# Binding a mixed greasy and charged surface on a methyltransferase

This site on a methyltransferase from an Erysipelotrichaceae bacterium mixed exposed hydrophobic side chains with lysines, arginines and acids. A binder had to cover the greasy patches while leaving nearby charges paired or wet. The starting point was a helical minibinder of 94 residues.

Target sequence: MSYDYLPNTNIKLKQLDDMFKMNTDTHLLGNYIDIRPNDVILDIGTNNGALLLYASRHKYKKLIGVDINKKALQCAKENFKLNNIDVEIYNIKVQDLKIDNVDVIICNPPYFTNEKFINKKDEILNARHDIELSLNDLFKSYRSLLKDSGRIYMIYRASKILDIFKYSELHKIKIRKMKFVYDARKDNAISVLLELGKGINTNVIIEKALVINNEEN

Starting binder: SVEERIDKKIDELIKLLLALFKEADNTIDIDIVDKAFDKVLKKTGEIAKEAEKKLEDDDLREDVLGFLQYIQQVGDYTVLTAEEKAAAAAAASS

All structures were computed, and each outcome reflects a model's assessment of the predicted interface, not a measurement. Binder helix 3 ran along the site, with helix 1 beside it against target Lys120 and Ile124. Each variant changed binder residues in the working design, meaning the best design up to that point.

## The middle of helix 3

Asp63→Glu was predicted to be harmless but brought no gain, so Asp stayed. The longer acid kept the hydrogen bonds to the backbone of target Thr113 and Asn114 and added one to the Thr113 side chain. It still lay against Phe117, but no longer against Phe112 or Asn114.

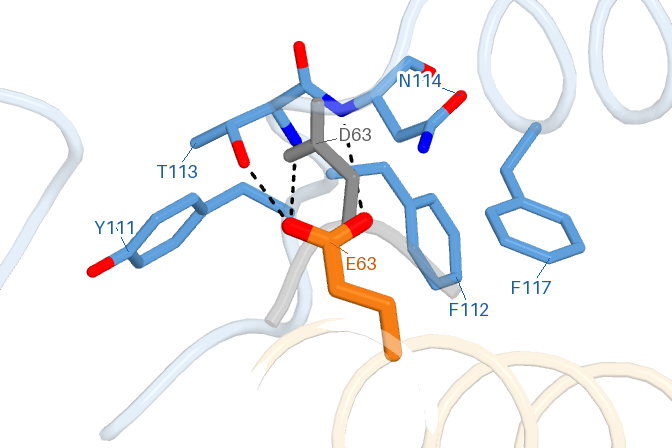
Asp63→Glu, with the old side chain in gray, the new one in orange, and target residues including Thr113, Asn114 and Phe117 in blue. In every panel, a dashed line is a polar contact in that particular model; the text goes by what most predictions agree on, which may be fewer bonds.

Phe67→Trp + Leu68→Val was predicted to be harmful. Binder Phe67 had nestled among target Phe112, Phe117, Lys120 and Lys121, while Leu68 only grazed target Phe20. The variant could not be placed reliably. The larger ring may not have fitted, but neither change was tested alone.

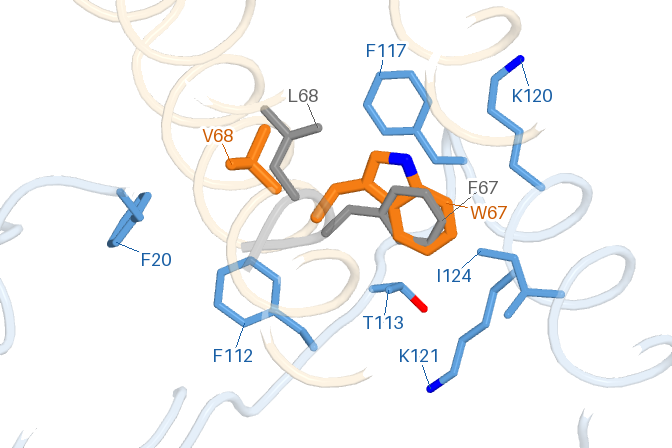
Phe67→Trp + Leu68→Val, with target Phe20, Phe112, Phe117 and Lys120.

Tyr70→Trp was predicted to be helpful and entered the working design. Like the tyrosine, the indole lay against target Phe112 and Lys121 and hydrogen-bonded to Glu132, but it also reached Ile124 and Leu125. It probably buried more hydrophobic surface without sacrificing the polar partner.

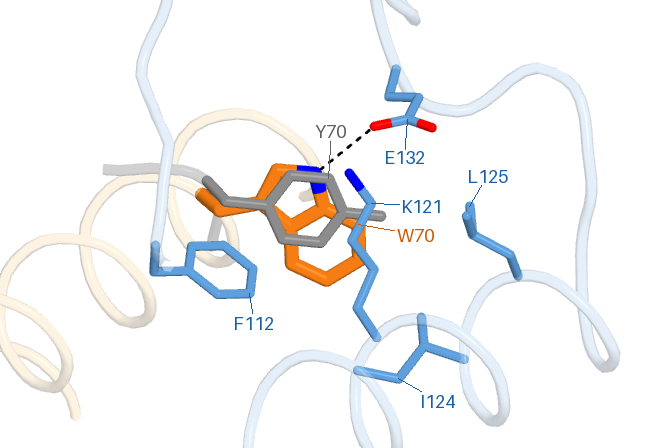
Tyr70→Trp among target Phe112, Lys121, Ile124, Leu125 and Glu132.

The prediction for Trp70→Ser was that it would be very harmful. Of the indole's partners, serine retained only target Phe112, presumably leaving a hollow in the interface. Binder Asp63 also lost its bond to the backbone of target Thr113.

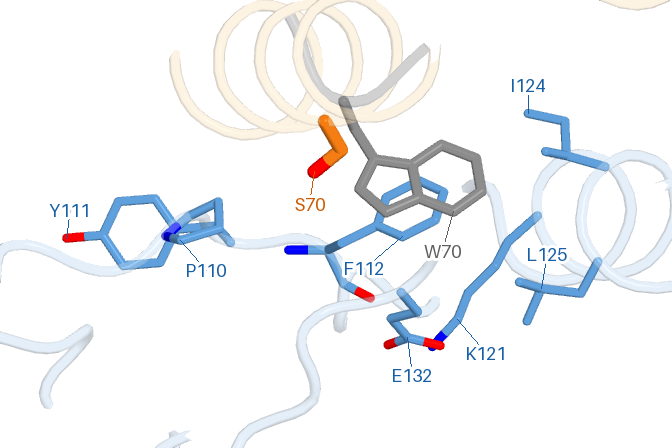
Trp70→Ser, with target Phe112, Ile124, Leu125 and Glu132.

## Along the length of helix 3

Tyr77→Ala was predicted to be harmful. The tyrosine had touched target Ile68, Lys93, Ile131 and Glu132 and hydrogen-bonded to Gln95. Alanine reached only Ile131 and the binder shifted, suggesting that bulk here helped to seat the helix.

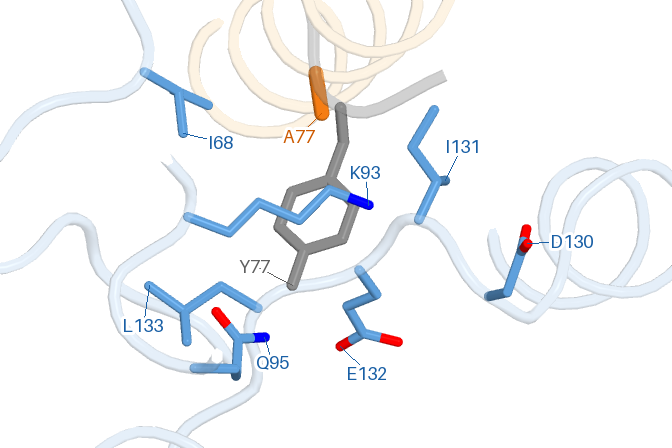
Tyr77→Ala beside target Ile68, Lys93, Gln95 and Ile131.

Together, Phe21→Tyr + Phe67→Met were predicted to be strongly harmful. Binder Tyr21 traded target Ile124 for Ala127 and lost a backbone hydrogen bond with Arg128. Binder Met67 kept target Phe112 and Lys120 but not Phe117 or Lys121, and binder Asp63 let go of the target backbone. A flexible chain may have replaced the flat ring poorly, though either change could have been responsible.

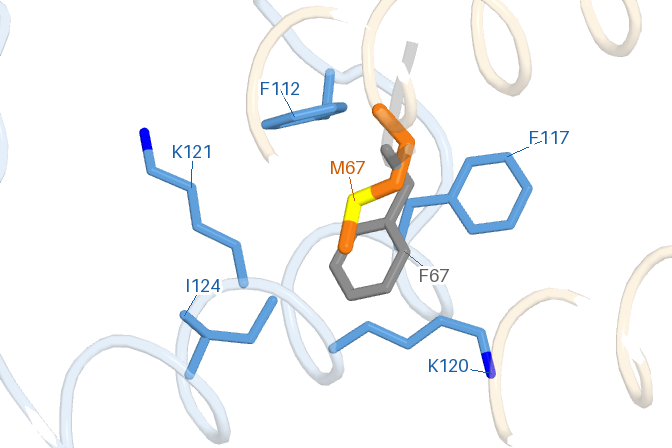
Phe67→Met, with target Phe112, Phe117, Lys120 and Lys121.

Asp59→Met was very harmful in the prediction. The aspartate had formed a salt bridge with target Lys186, which methionine could not supply, and no dependable binding arrangement emerged. That charge pair may have held the beginning of helix 3 in place.

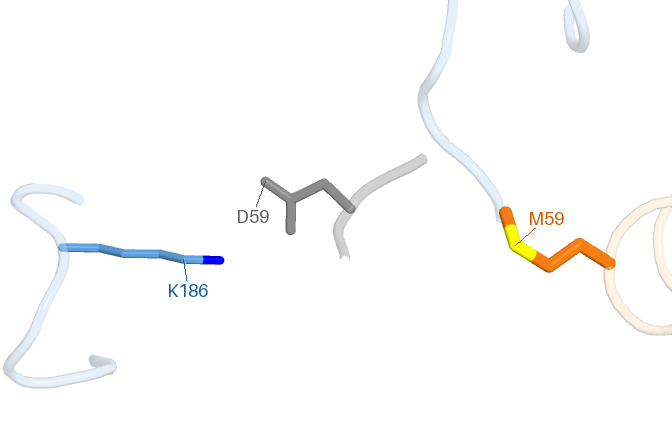
Asp59→Met near target Lys186, with the variant superimposed on the earlier design's pose.

Ile71→Trp + Gln72→Lys + Glu84→Phe was predicted to be severely harmful. Previously, Ile71 had brushed target Ile124, Gln72 had rested on target Phe20, and Glu84 had paired with target Lys93. The variant's position was too uncertain to show whether added bulk or altered charge was at fault.

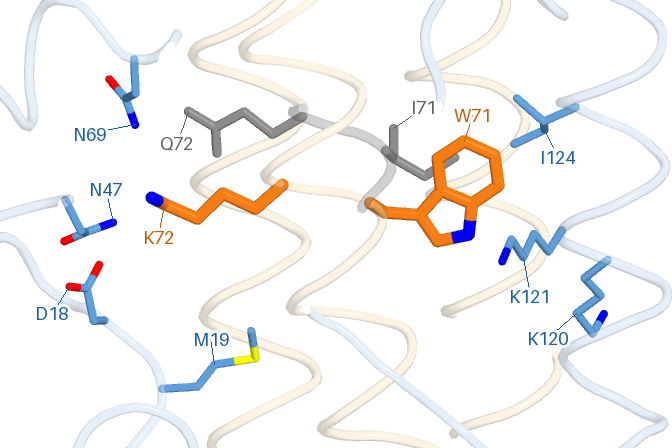
Ile71→Trp + Gln72→Lys, with target Met19, Asn69, Lys120 and Ile124.

Val74→Tyr was predicted to be harmful. Valine had touched only target Ile131, whereas tyrosine also reached Ile124, Leu125 and Glu132 and bonded to the Arg128 backbone. Binder Phe21 lost touch with target Ile131, but the contacts did not clearly explain the result.

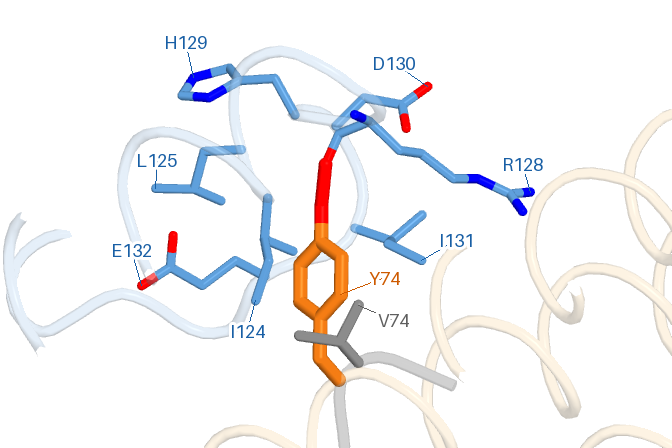
Val74→Tyr among target Ile124, Leu125, Arg128 and Ile131.

## The patch between target Ile68 and Ile131

Asp76→Glu + Tyr77→Lys came out as harmful in the prediction. Binder Glu76 stayed against target Ile68 and Asn69. Binder Lys77 found the backbone of target Asp130 but gave up Ile68, Gln95 and Glu132. Its positive charge may also have sat poorly beside target Lys93, although its effect was not isolated.

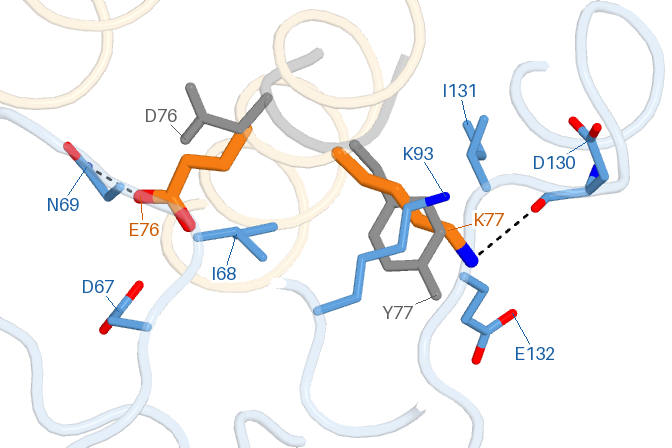
Asp76→Glu + Tyr77→Lys, with target Ile68, Asn69, Lys93 and Asp130.

Tyr77→Glu was predicted to be harmful. Glutamate kept target Ile68 and Ile131 and formed a salt bridge with Lys93, but binder Thr81 and Glu84 lost their bonds to that lysine. The new pairing apparently could not make up for the ring's nonpolar bulk.

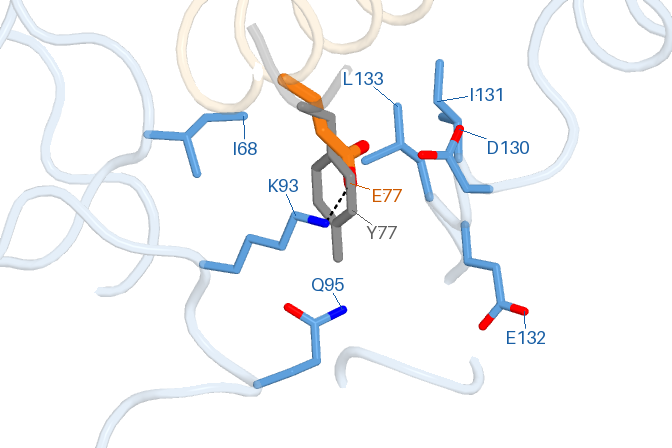
Tyr77→Glu beside target Ile68, Lys93 and Ile131.

Tyr77→Leu was predicted to be harmless, leaving things about level, and Tyr was retained. Leucine covered target Ile68, Lys93 and Ile131 without bonding to Gln95. Taken with the other replacements, this suggested that sizeable, uncharged packing mattered more here than the hydroxyl or aromaticity.

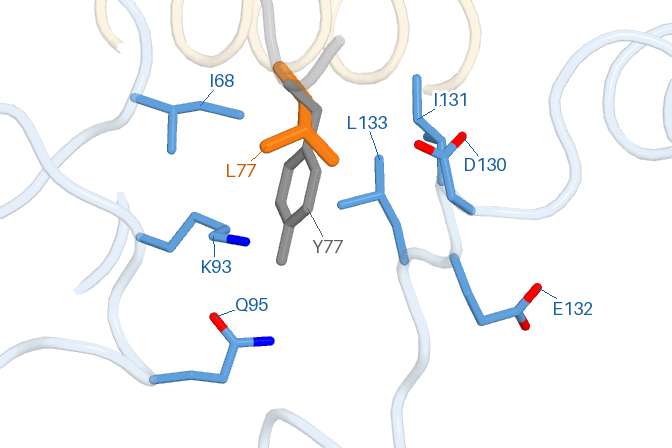
Tyr77→Leu, with target Ile68, Lys93, Gln95 and Ile131.

## The charged rim and the core within it

Glu62→Arg was predicted to be helpful and was carried forward. The glutamate had lacked a consistent partner, whereas arginine hydrogen-bonded to target Tyr111 and Ser191 and lay against Ile190. Its reach and hydrogen-bond donors seemingly outweighed the nearby positive charge of target Arg157.

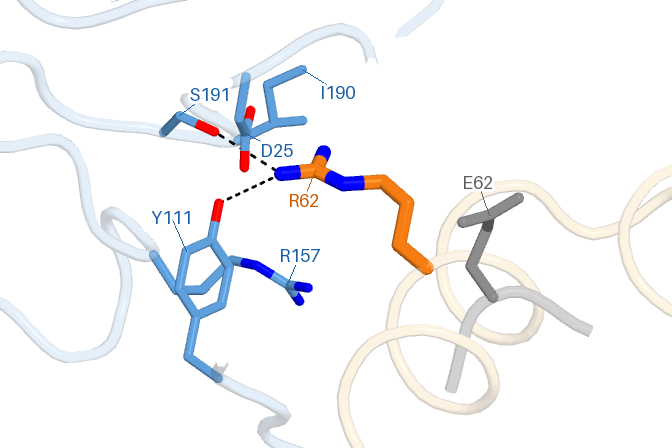
Glu62→Arg near target Tyr111, Arg157, Ile190 and Ser191.

For Asp7→Trp + Phe21→Tyr + Trp70→Asp, the predicted effect was very harmful. The old residues had supplied, respectively, a salt bridge to target Lys116, packing against Ile124 and Arg128, and the indole's broad central contact. No trustworthy complex was obtained. Placing an acid near target Glu132 and its greasy neighbours was one plausible cause.

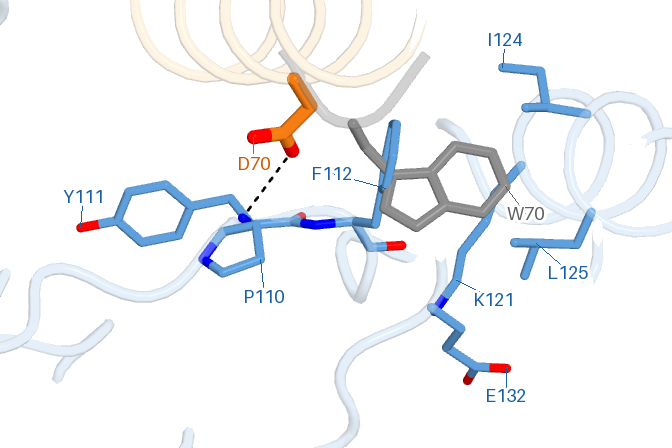
Trp70→Asp, with target Phe112, Ile124, Leu125 and Glu132.

Asp76→Ala + Thr81→Glu was predicted to be helpful, and both changes were kept. Alanine stayed against target Ile68 and Asn69, though the hydrogen bond to Asn69 went. Where threonine had only skimmed target Lys93, glutamate formed salt bridges with Lys93 and Arg128. The benefit could have come from this pairing, from removing a charge beside target Ile68, or both.

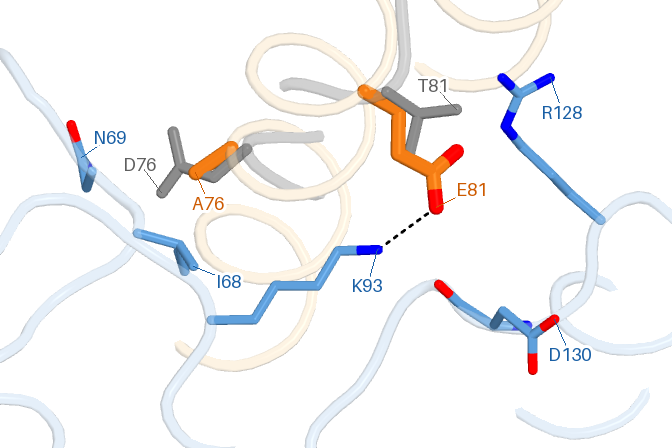
Asp76→Ala + Thr81→Glu, with target Ile68, Asn69, Lys93 and Arg128.

Asp58→Glu was predicted to be neutral and was not adopted. The longer acid remained near the negative charge of target Asp183 and lost the salt bridge to Arg185, which apparently contributed little.

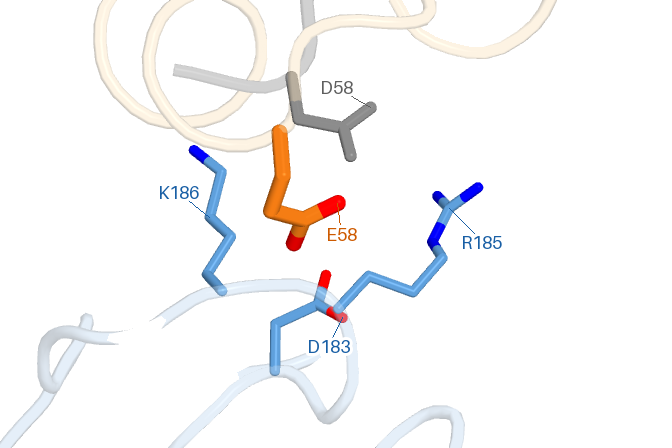
Asp58→Glu beside target Asp183, Arg185 and Lys186.

## Helices 1 and 2 beside the core

Ile14→Gln + Phe37→Gln + Trp70→Tyr was predicted to be harmless overall, and the working design stood. Binder Gln14 exchanged packing against target Lys120 and Ile124 for a hydrogen bond to Glu123, and position 37 lost its faint contacts. Binder Tyr70 gave up target Ile124, Leu125 and Glu132. Gains elsewhere, including a salt bridge from binder Asp34 to target Lys70, may have offset the smaller ring.

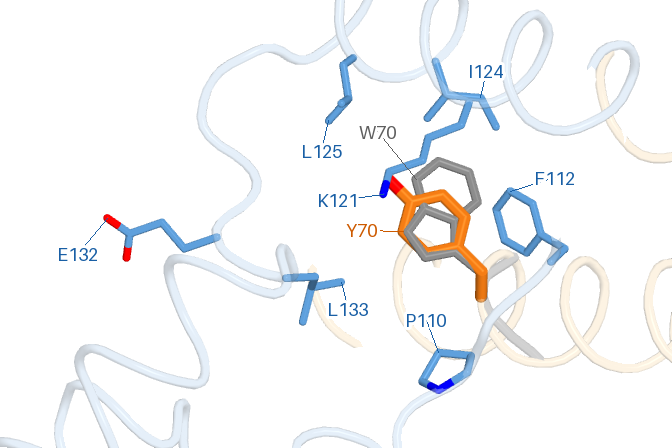
Trp70→Tyr, with target Pro110, Phe112, Lys121 and Ile124.

Leu18→Phe + Val40→Phe + Val64→Thr was predicted to be helpful, and all were adopted. Leucine had scarcely reached target Ala127, whereas Phe18 covered it and Ile124. Binder position 40 had no lasting target contact before or after, and Thr64 rested on target Phe117 as valine had. Fuller burial of target Ile124, now also against binder Ile71, was a plausible reason, but no change could be credited alone.

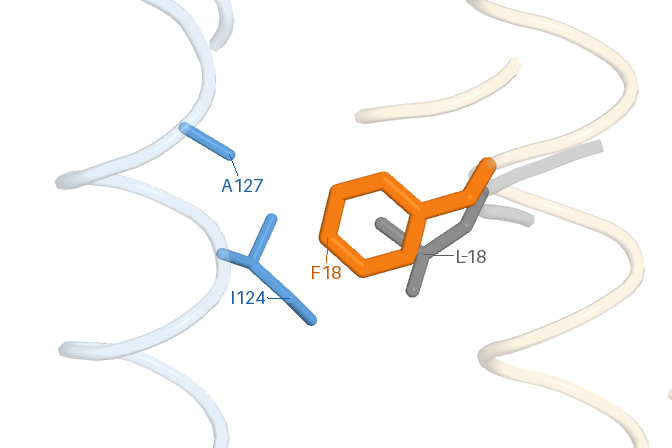
Leu18→Phe beside target Ile124 and Ala127.

## The whole interface

That variant was the best overall, with predicted binding far better than at the start. It carried Leu18→Phe + Val40→Phe + Glu62→Arg + Val64→Thr + Tyr70→Trp + Asp76→Ala + Thr81→Glu.

Final binder: SVEERIDKKIDELIKLLFALFKEADNTIDIDIVDKAFDKFLKKTGEIAKEAEKKLEDDDLRRDTLGFLQWIQQVGAYTVLEAEEKAAAAAAASS

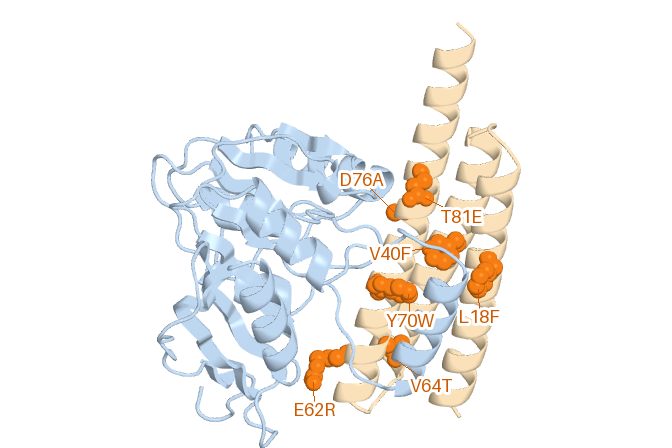
The final complex, with the target in pale blue, the binder in pale orange, and side chains that differ from the start as orange spheres.

The predictions favored a hydrophobic core on helix 3: Phe67 against target Phe112 and Phe117, Trp70 reaching target Ile124 and Leu125 while bonding to Glu132, and Tyr or Leu at 77 between target Ile68 and Ile131. On helix 1, the best design covered target Ile124 with nonpolar residues including Phe18 and Phe21.

Around this core, they favored Asp59 facing target Lys186, Arg at 62, either acid at 63 against the target backbone, and Ala76 together with Glu81. They argued against tiny or charged side chains at binder positions 70 and 77, a bulky ring at 74, and losing the acid at 59. Replacing Phe67 also looked risky, though it was only ever tried alongside another change.